Client: I have a nanobody design against a glycine radical domain-containing protein from Eubacteriales. How does it sit?

Target sequence: MDKTLESFLHPHRKPNLKVRLKGFDEEFEFRQLSANEGIEVAKDSASKDLPGSLPLVPTMAAAMVKPNLRSKELQDALSEKCGHKIMEPYDALIELITDSELAELMKAYSDFVNANADFMDGVKEAKNA

Starting nanobody: QVQLQESGGGLVQAGGSLRLSCAAAGRTDSIFAMGWFRQAPGKEREFVGTMFWSIDWAYYADSVKGRFIISRDNAKNTVYLQMNSLKPEDTAVYYCAAIELNRPLGQFLAYWGQGTQVTVSS

Backbone model:
Amino acid sequence: MDKTLESFLHPHRKPNLKVRLKGFDEEFEFRQLSANEGIEVAKDSASKDLPGSLPLVPTMAAAMVKPNLRSKELQDALSEKCGHKIMEPYDALIELITDSELAELMKAYSDFVNANADFMDGVKEAKNA
Amino acid sequence: QVQLQESGGGLVQAGGSLRLSCAAAGRTDSIFAMGWFRQAPGKEREFVGTMFWSIDWAYYADSVKGRFIISRDNAKNTVYLQMNSLKPEDTAVYYCAAIELNRPLGQFLAYWGQGTQVTVSS
Repeated sequence: MDKTLESFLHPHRKPNLKVRLKGFDEEFEFRQLSANEGIEVAKDSASKDLPGSLPLVPTMAAAMVKPNLRSKELQDALSEKCGHKIMEPYDALIELITDSELAELMKAYSDFVNANADFMDGVKEAKNA
Repeated sequence: QVQLQESGGGLVQAGGSLRLSCAAAGRTDSIFAMGWFRQAPGKEREFVGTMFWSIDWAYYADSVKGRFIISRDNAKNTVYLQMNSLKPEDTAVYYCAAIELNRPLGQFLAYWGQGTQVTVSS
């Protein structure tokens, strides 16, 4: 395989973000999303009518590798706790943590994805109540 | 049911400063964040910035970073927008929003104020 092609096929990436929250014994962990994954999250976020900077939350849910928000065991436990079925990472994340914990993760993840990223400026996707 | 009252708008010369206030009343115990939006004539409403209620962090649109500062007074259930180095492009009606996380619905719900006019003359 051509050396130039091999170089572009195997890029170097920054390490995953790890965040310790006081309420948990283990760190939360986030990976980088691909461009395609970012597009898919944006499509899904548009259907949820999220105001302002809050589209970041679906992005965080998609990027979270620990805990695994797609785990059946996790989703079933949360479903029992809240009294309705949890099947999507976004819904699992919202149910898993407190408001203050969510805000802490948003701050850390915002720094991880480079605070200058324009996708966080989501004014036009906000919906009036 | 959250009621919001903005104040502090007015006319100011370019390069000047202005401070907006937004007082929240009613059911304020479930507020996740309070933020500022603005709408210029003939344009869509745009995000300005958000102050999170449970942590000391504000997030800003790129167009206002470094010039605008959001702060809060929890005792008064009030958020402020300090606008510095104002430009004619900042002319708009400024709206306060209170954002609640409705966990049963998995949705963020916004309550809006009536708006306050800011006009920046050249």

Consultant: It rests on a mostly helical surface. Numbered sequentially, the binder's CDR2 residues Phe52, Ile55 and Trp57 cover the target helix from Ala103 to Ser110. In CDR3, Leu101 meets target Ile94, Arg103 forms a salt bridge with target Asp99, and Phe108 lies against target Pro51, Leu54 and Val57. All structures and outcomes here are predictions, with no measurements behind them.

Client: What does I55L+Y59H do in the first round?

Consultant: It underperforms in silico. In CDR2, Leu55 keeps isoleucine's contacts with target Ala103, Glu104 and Lys107. His59 still touches target Ser53 and adds a hydrogen bond to Ser110, so the contacts don't explain the decline.

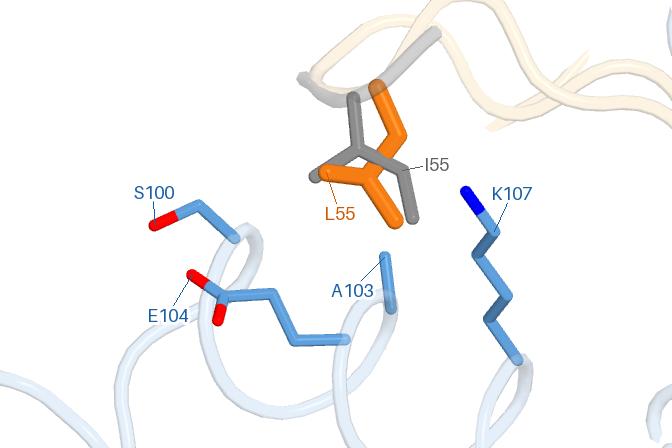
I55L beside target Ala103, Glu104 and Lys107, with the old side chain gray, the new one orange and target residues blue. Each close-up shows one of several predicted models, with close polar atoms joined by dashes; the text goes by what most predictions agree on, which may be fewer bonds.

Client: And I55Y+Y59V, at the same positions?

Consultant: That pair is far inferior by the score, with no reliable binding pose. Tyrosine may be too bulky where binder Ile55 meets the helix, or valine too short to replace Tyr59 against target Ser53.

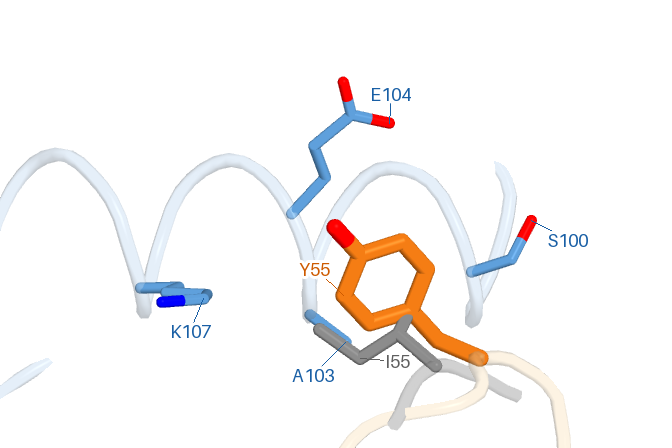
I55Y with target Ser100, Ala103, Glu104 and Lys107.

Client: How about S54M+L101K?

Consultant: It is predicted to be very harmful, and the binder's placement becomes uncertain. Methionine needs more room than binder Ser54 beside target Ser100, while lysine brings a charge to Leu101's hydrophobic contact with target Ile94. Either could be responsible.

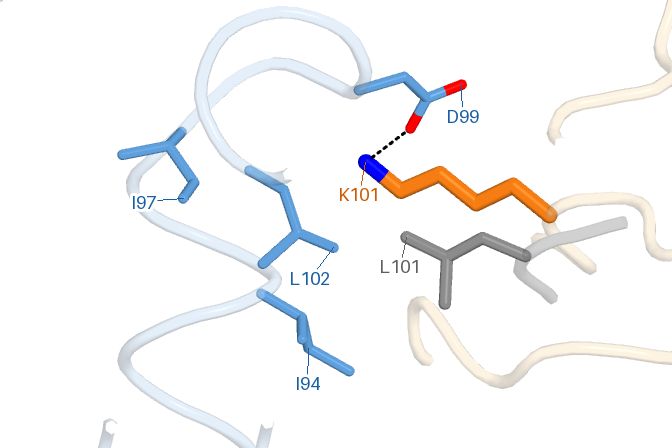
L101K near target Ile94, Asp99 and Leu102.

Client: What happens with F52H+F108L?

Consultant: It underperforms badly in silico, leaving no trustworthy pose. Binder Phe52 covers target Ala103 and Met106, and Phe108 covers the patch around target Leu54. Smaller replacements probably bury less of these nonpolar surfaces.

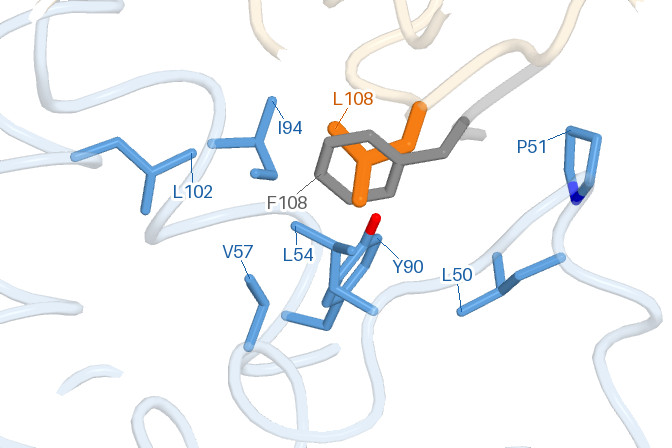
F108L among target Pro51, Leu54 and Val57.

Client: What about E100I+G106Y in CDR3?

Consultant: This is predicted to stabilize the complex, and it becomes the working design. Binder Gly106 offers just a backbone hydrogen bond to target Tyr90. Tyr106 instead hydrogen-bonds to target His84 and Glu95 and packs against Ile86, Tyr90, Asp91 and Ile94. Binder position 100 has no lasting contact either way, so tyrosine is the likelier contributor, though it isn't isolated.

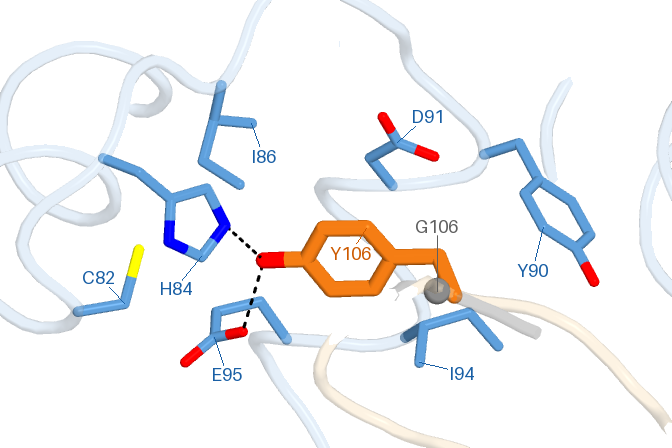
G106Y with target His84, Ile86, Tyr90, Ile94 and Glu95.

Client: How does Q107K+L109I compare with that?

Consultant: It is predicted to be harmless but no help, so it isn't kept. The pose shifts, binder Gln107's faint touch on target Asp49 disappears, and neither new CDR3 side chain holds a contact.

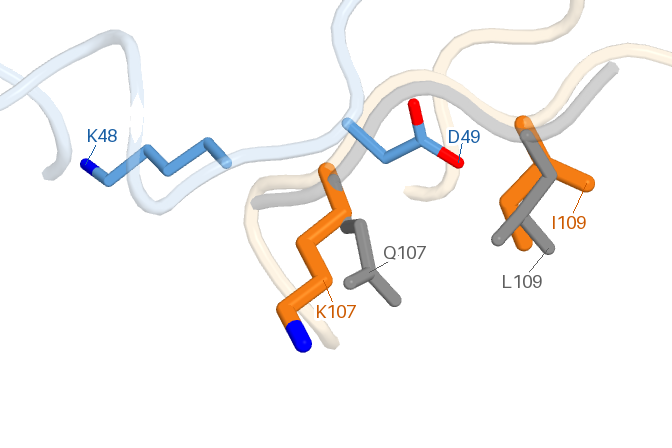
Q107K+L109I with target Lys48 and Asp49.

Client: And L101I+Y111M?

Consultant: The prediction is strong destabilization, without a dependable pose. Binder Tyr111 only grazes target Asn128, so I suspect position 101, where isoleucine branches closer to the backbone and may fit target Ile94 poorly.

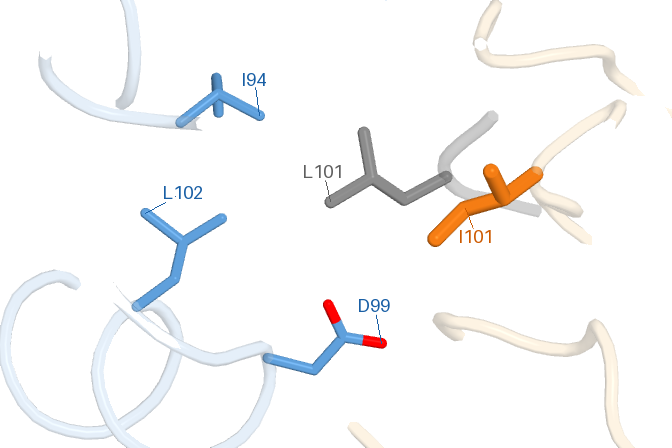
L101I laid onto the earlier pose, with target Ile94, Asp99 and Leu102.

Client: What comes of Q107K+A110L?

Consultant: It outperforms the working design in silico and replaces it. Binder Ala110 merely brushes target Ala126, whereas Leu110 packs against target Pro51. The pose shifts, bringing binder Phe37 onto that proline and Thr50 into a hydrogen bond with target Ser53. Lys107 again makes no stable contact, which points to leucine without proving it.

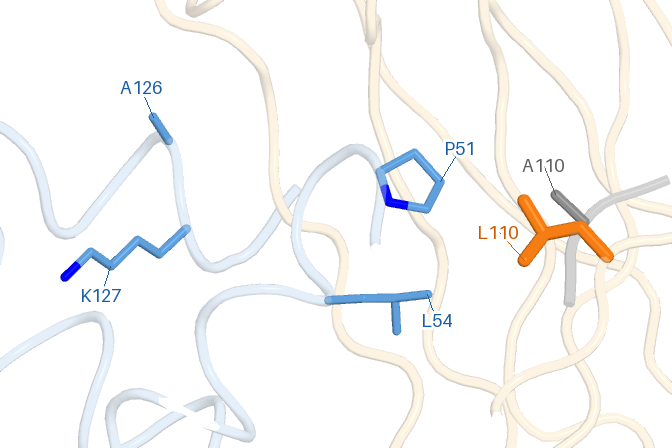
A110L with target Pro51, Leu54 and Ala126.

Client: How does T50A+L101Y fare?

Consultant: By the score it is much inferior, and no convincing pose emerges. Alanine lacks the hydroxyl that binder Thr50 offers target Ser53, and tyrosine may not fit Leu101's place beside target Ile94.

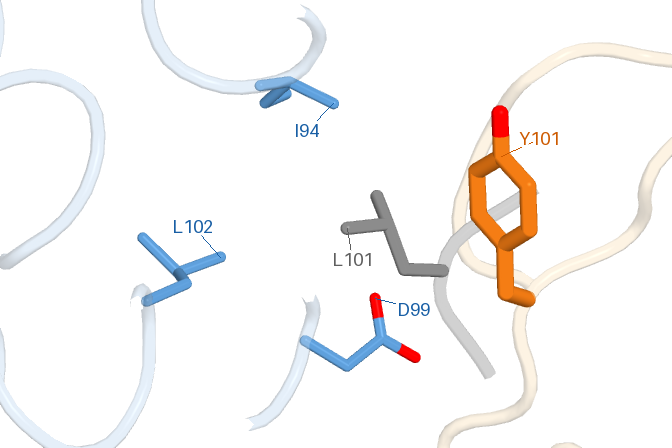
L101Y laid onto the earlier pose, with target Ile94, Asp99 and Leu102.

Client: And Y106S+L110F?

Consultant: It comes out about level in silico, so the working design stays. Binder Ser106 trades tyrosine's broad contacts for a hydrogen bond to target Asp91, while Phe110 reaches target Leu54 as well as Pro51. Binder Thr50's hydrogen bond and Ile99's contact with target Leu54 vanish. The larger residue at 110 may offset these losses.

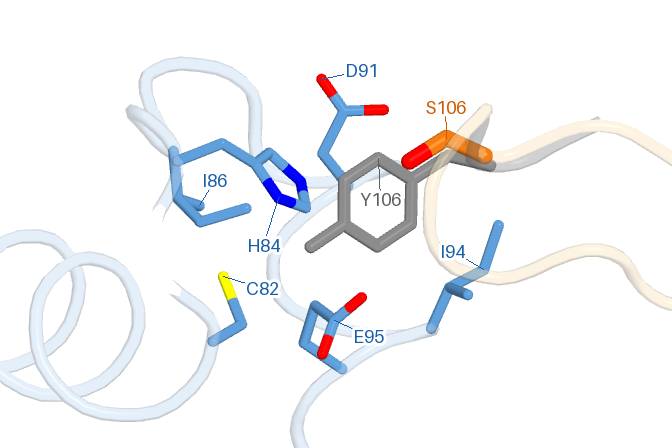
Y106S with target His84, Asp91 and Glu95.

Client: What about S54I+I99F+L101I+Y106F?

Consultant: Together they are predicted to be very harmful. Binder Ile54 gains target Asp99 and Phe99 gains target Ser53, but Ile101 only skims target Ile94, as does not help Arg103, which stops packing there. Without the hydroxyl, binder Phe106 loses the hydrogen bonds to target His84 and Glu95. Thr50's bond also goes, and no single mutation can be blamed.

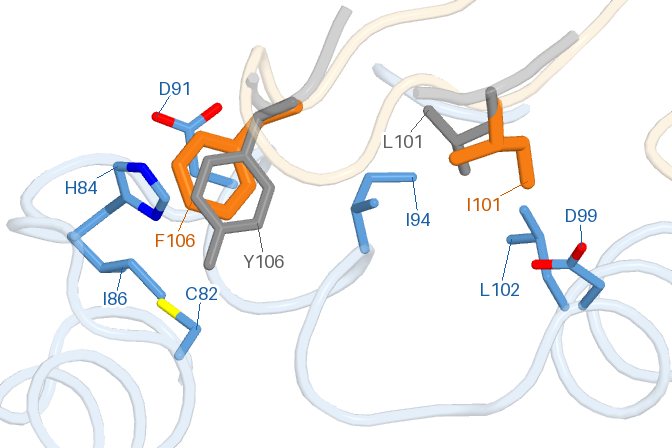
Y106F+L101I with target His84, Ile86, Asp91 and Ile94.

Client: What does F52D+Y59G do in CDR2?

Consultant: It is predicted to destabilize the complex severely, leaving the pose unresolved. Aspartate puts a charge where binder Phe52 meets nonpolar target Ala103 and Met106, and glycine removes the ring lying against target Ser53 and Ser110. Both are plausible costs.

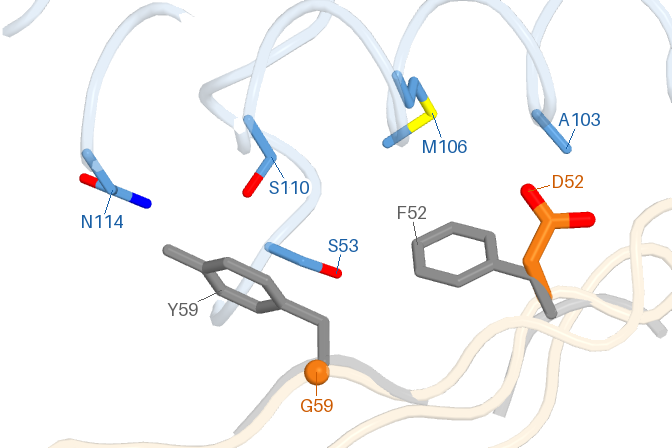
F52D+Y59G laid onto the earlier pose, with target Ser53, Ala103, Met106 and Ser110.

Client: And I99F+Y106G+K107E+L110A?

Consultant: It underperforms by a wide margin in silico. The pose shifts, and binder Phe99 leaves target Leu54 for Met120 and Val123. Binder Glu107 forms a salt bridge with target Lys124, while Gly106 and Ala110 make only backbone hydrogen bonds. These apparently cannot replace the lost packing around target Ile94 and Leu54.

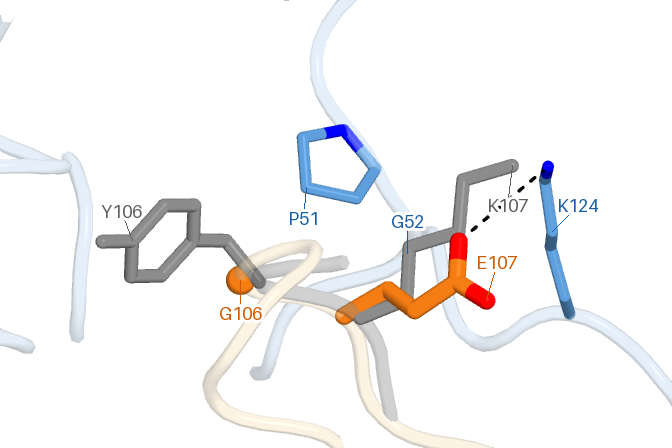
Y106G+K107E with the old binder laid onto the new pose, near target Pro51, Gly52 and Lys124.

Client: How about D29S+W53R+P104E+L109I?

Consultant: That set is superior by the score and is carried forward. None of these binder positions, spread across all three CDRs, holds a target contact before or after. Binder Tyr59 gains target Leu56, and Leu110 loses target Pro51. The contacts offer no clear explanation, so the effect may be indirect.

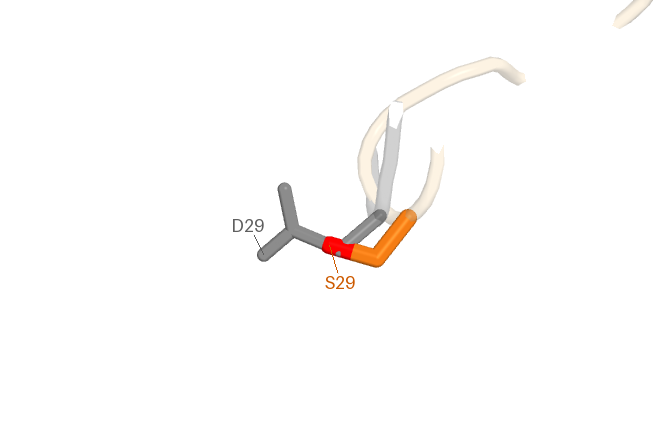
D29S, with no target residue close enough to be drawn.

Client: What happens with F32Y+I55F?

Consultant: It is predicted to be strongly harmful, with no credible pose. In CDR1, tyrosine adds a hydroxyl where binder Phe32 nestles against target Leu102, Ala103 and Met106. Phenylalanine at binder position 55 may crowd the helix, as tyrosine might there.

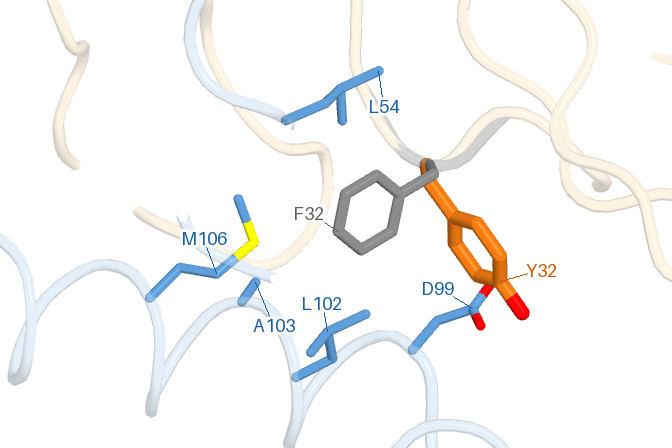
F32Y laid onto the earlier pose, with target Asp99, Leu102, Ala103 and Met106.

Client: Which design is best overall?

Consultant: The one carrying D29S+W53R+E100I+P104E+G106Y+Q107K+L109I+A110L. It far outperforms the start in silico, with a confidently predicted interface.

Final nanobody: QVQLQESGGGLVQAGGSLRLSCAAAGRTSSIFAMGWFRQAPGKEREFVGTMFRSIDWAYYADSVKGRFIISRDNAKNTVYLQMNSLKPEDTAVYYCAAIILNRELYKFILYWGQGTQVTVSS

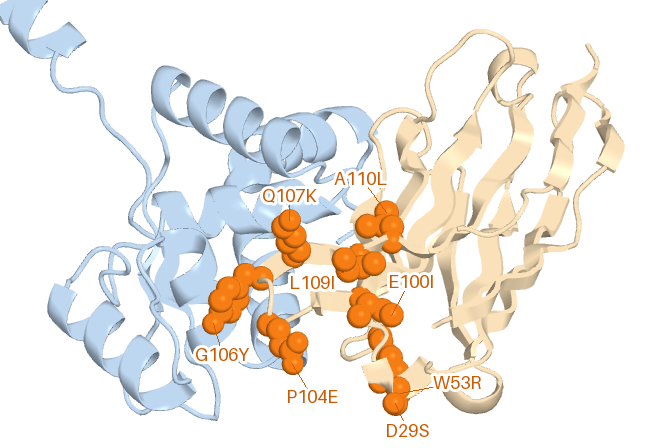
The final complex, with the target pale blue, the binder pale orange and side chains that differ from the start as orange spheres.

Client: So what does this target want from a binder?

Consultant: The predictions favor close-fitting nonpolar side chains in three areas. Along the target helix bearing Ala103 and Met106, that means binder Phe32, Phe52, Ile55 and Trp57, with a small Ser54. Around target Leu54, it means binder Ile99 and Phe108, with Tyr59 and Thr50's hydroxyl meeting target Ser53 and a sizeable hydrophobic residue at binder position 110. At target Ile94, it means binder Leu101, flanked by Arg103 pairing with target Asp99 and Tyr106 bonding to target His84 and Glu95, although serine at 106 is tolerated alongside Phe110.

They disfavor replacing binder Leu101, putting aromatics at 55, or making Phe52 smaller or charged. Since mutations always come in groups here, each of those warnings is an inference.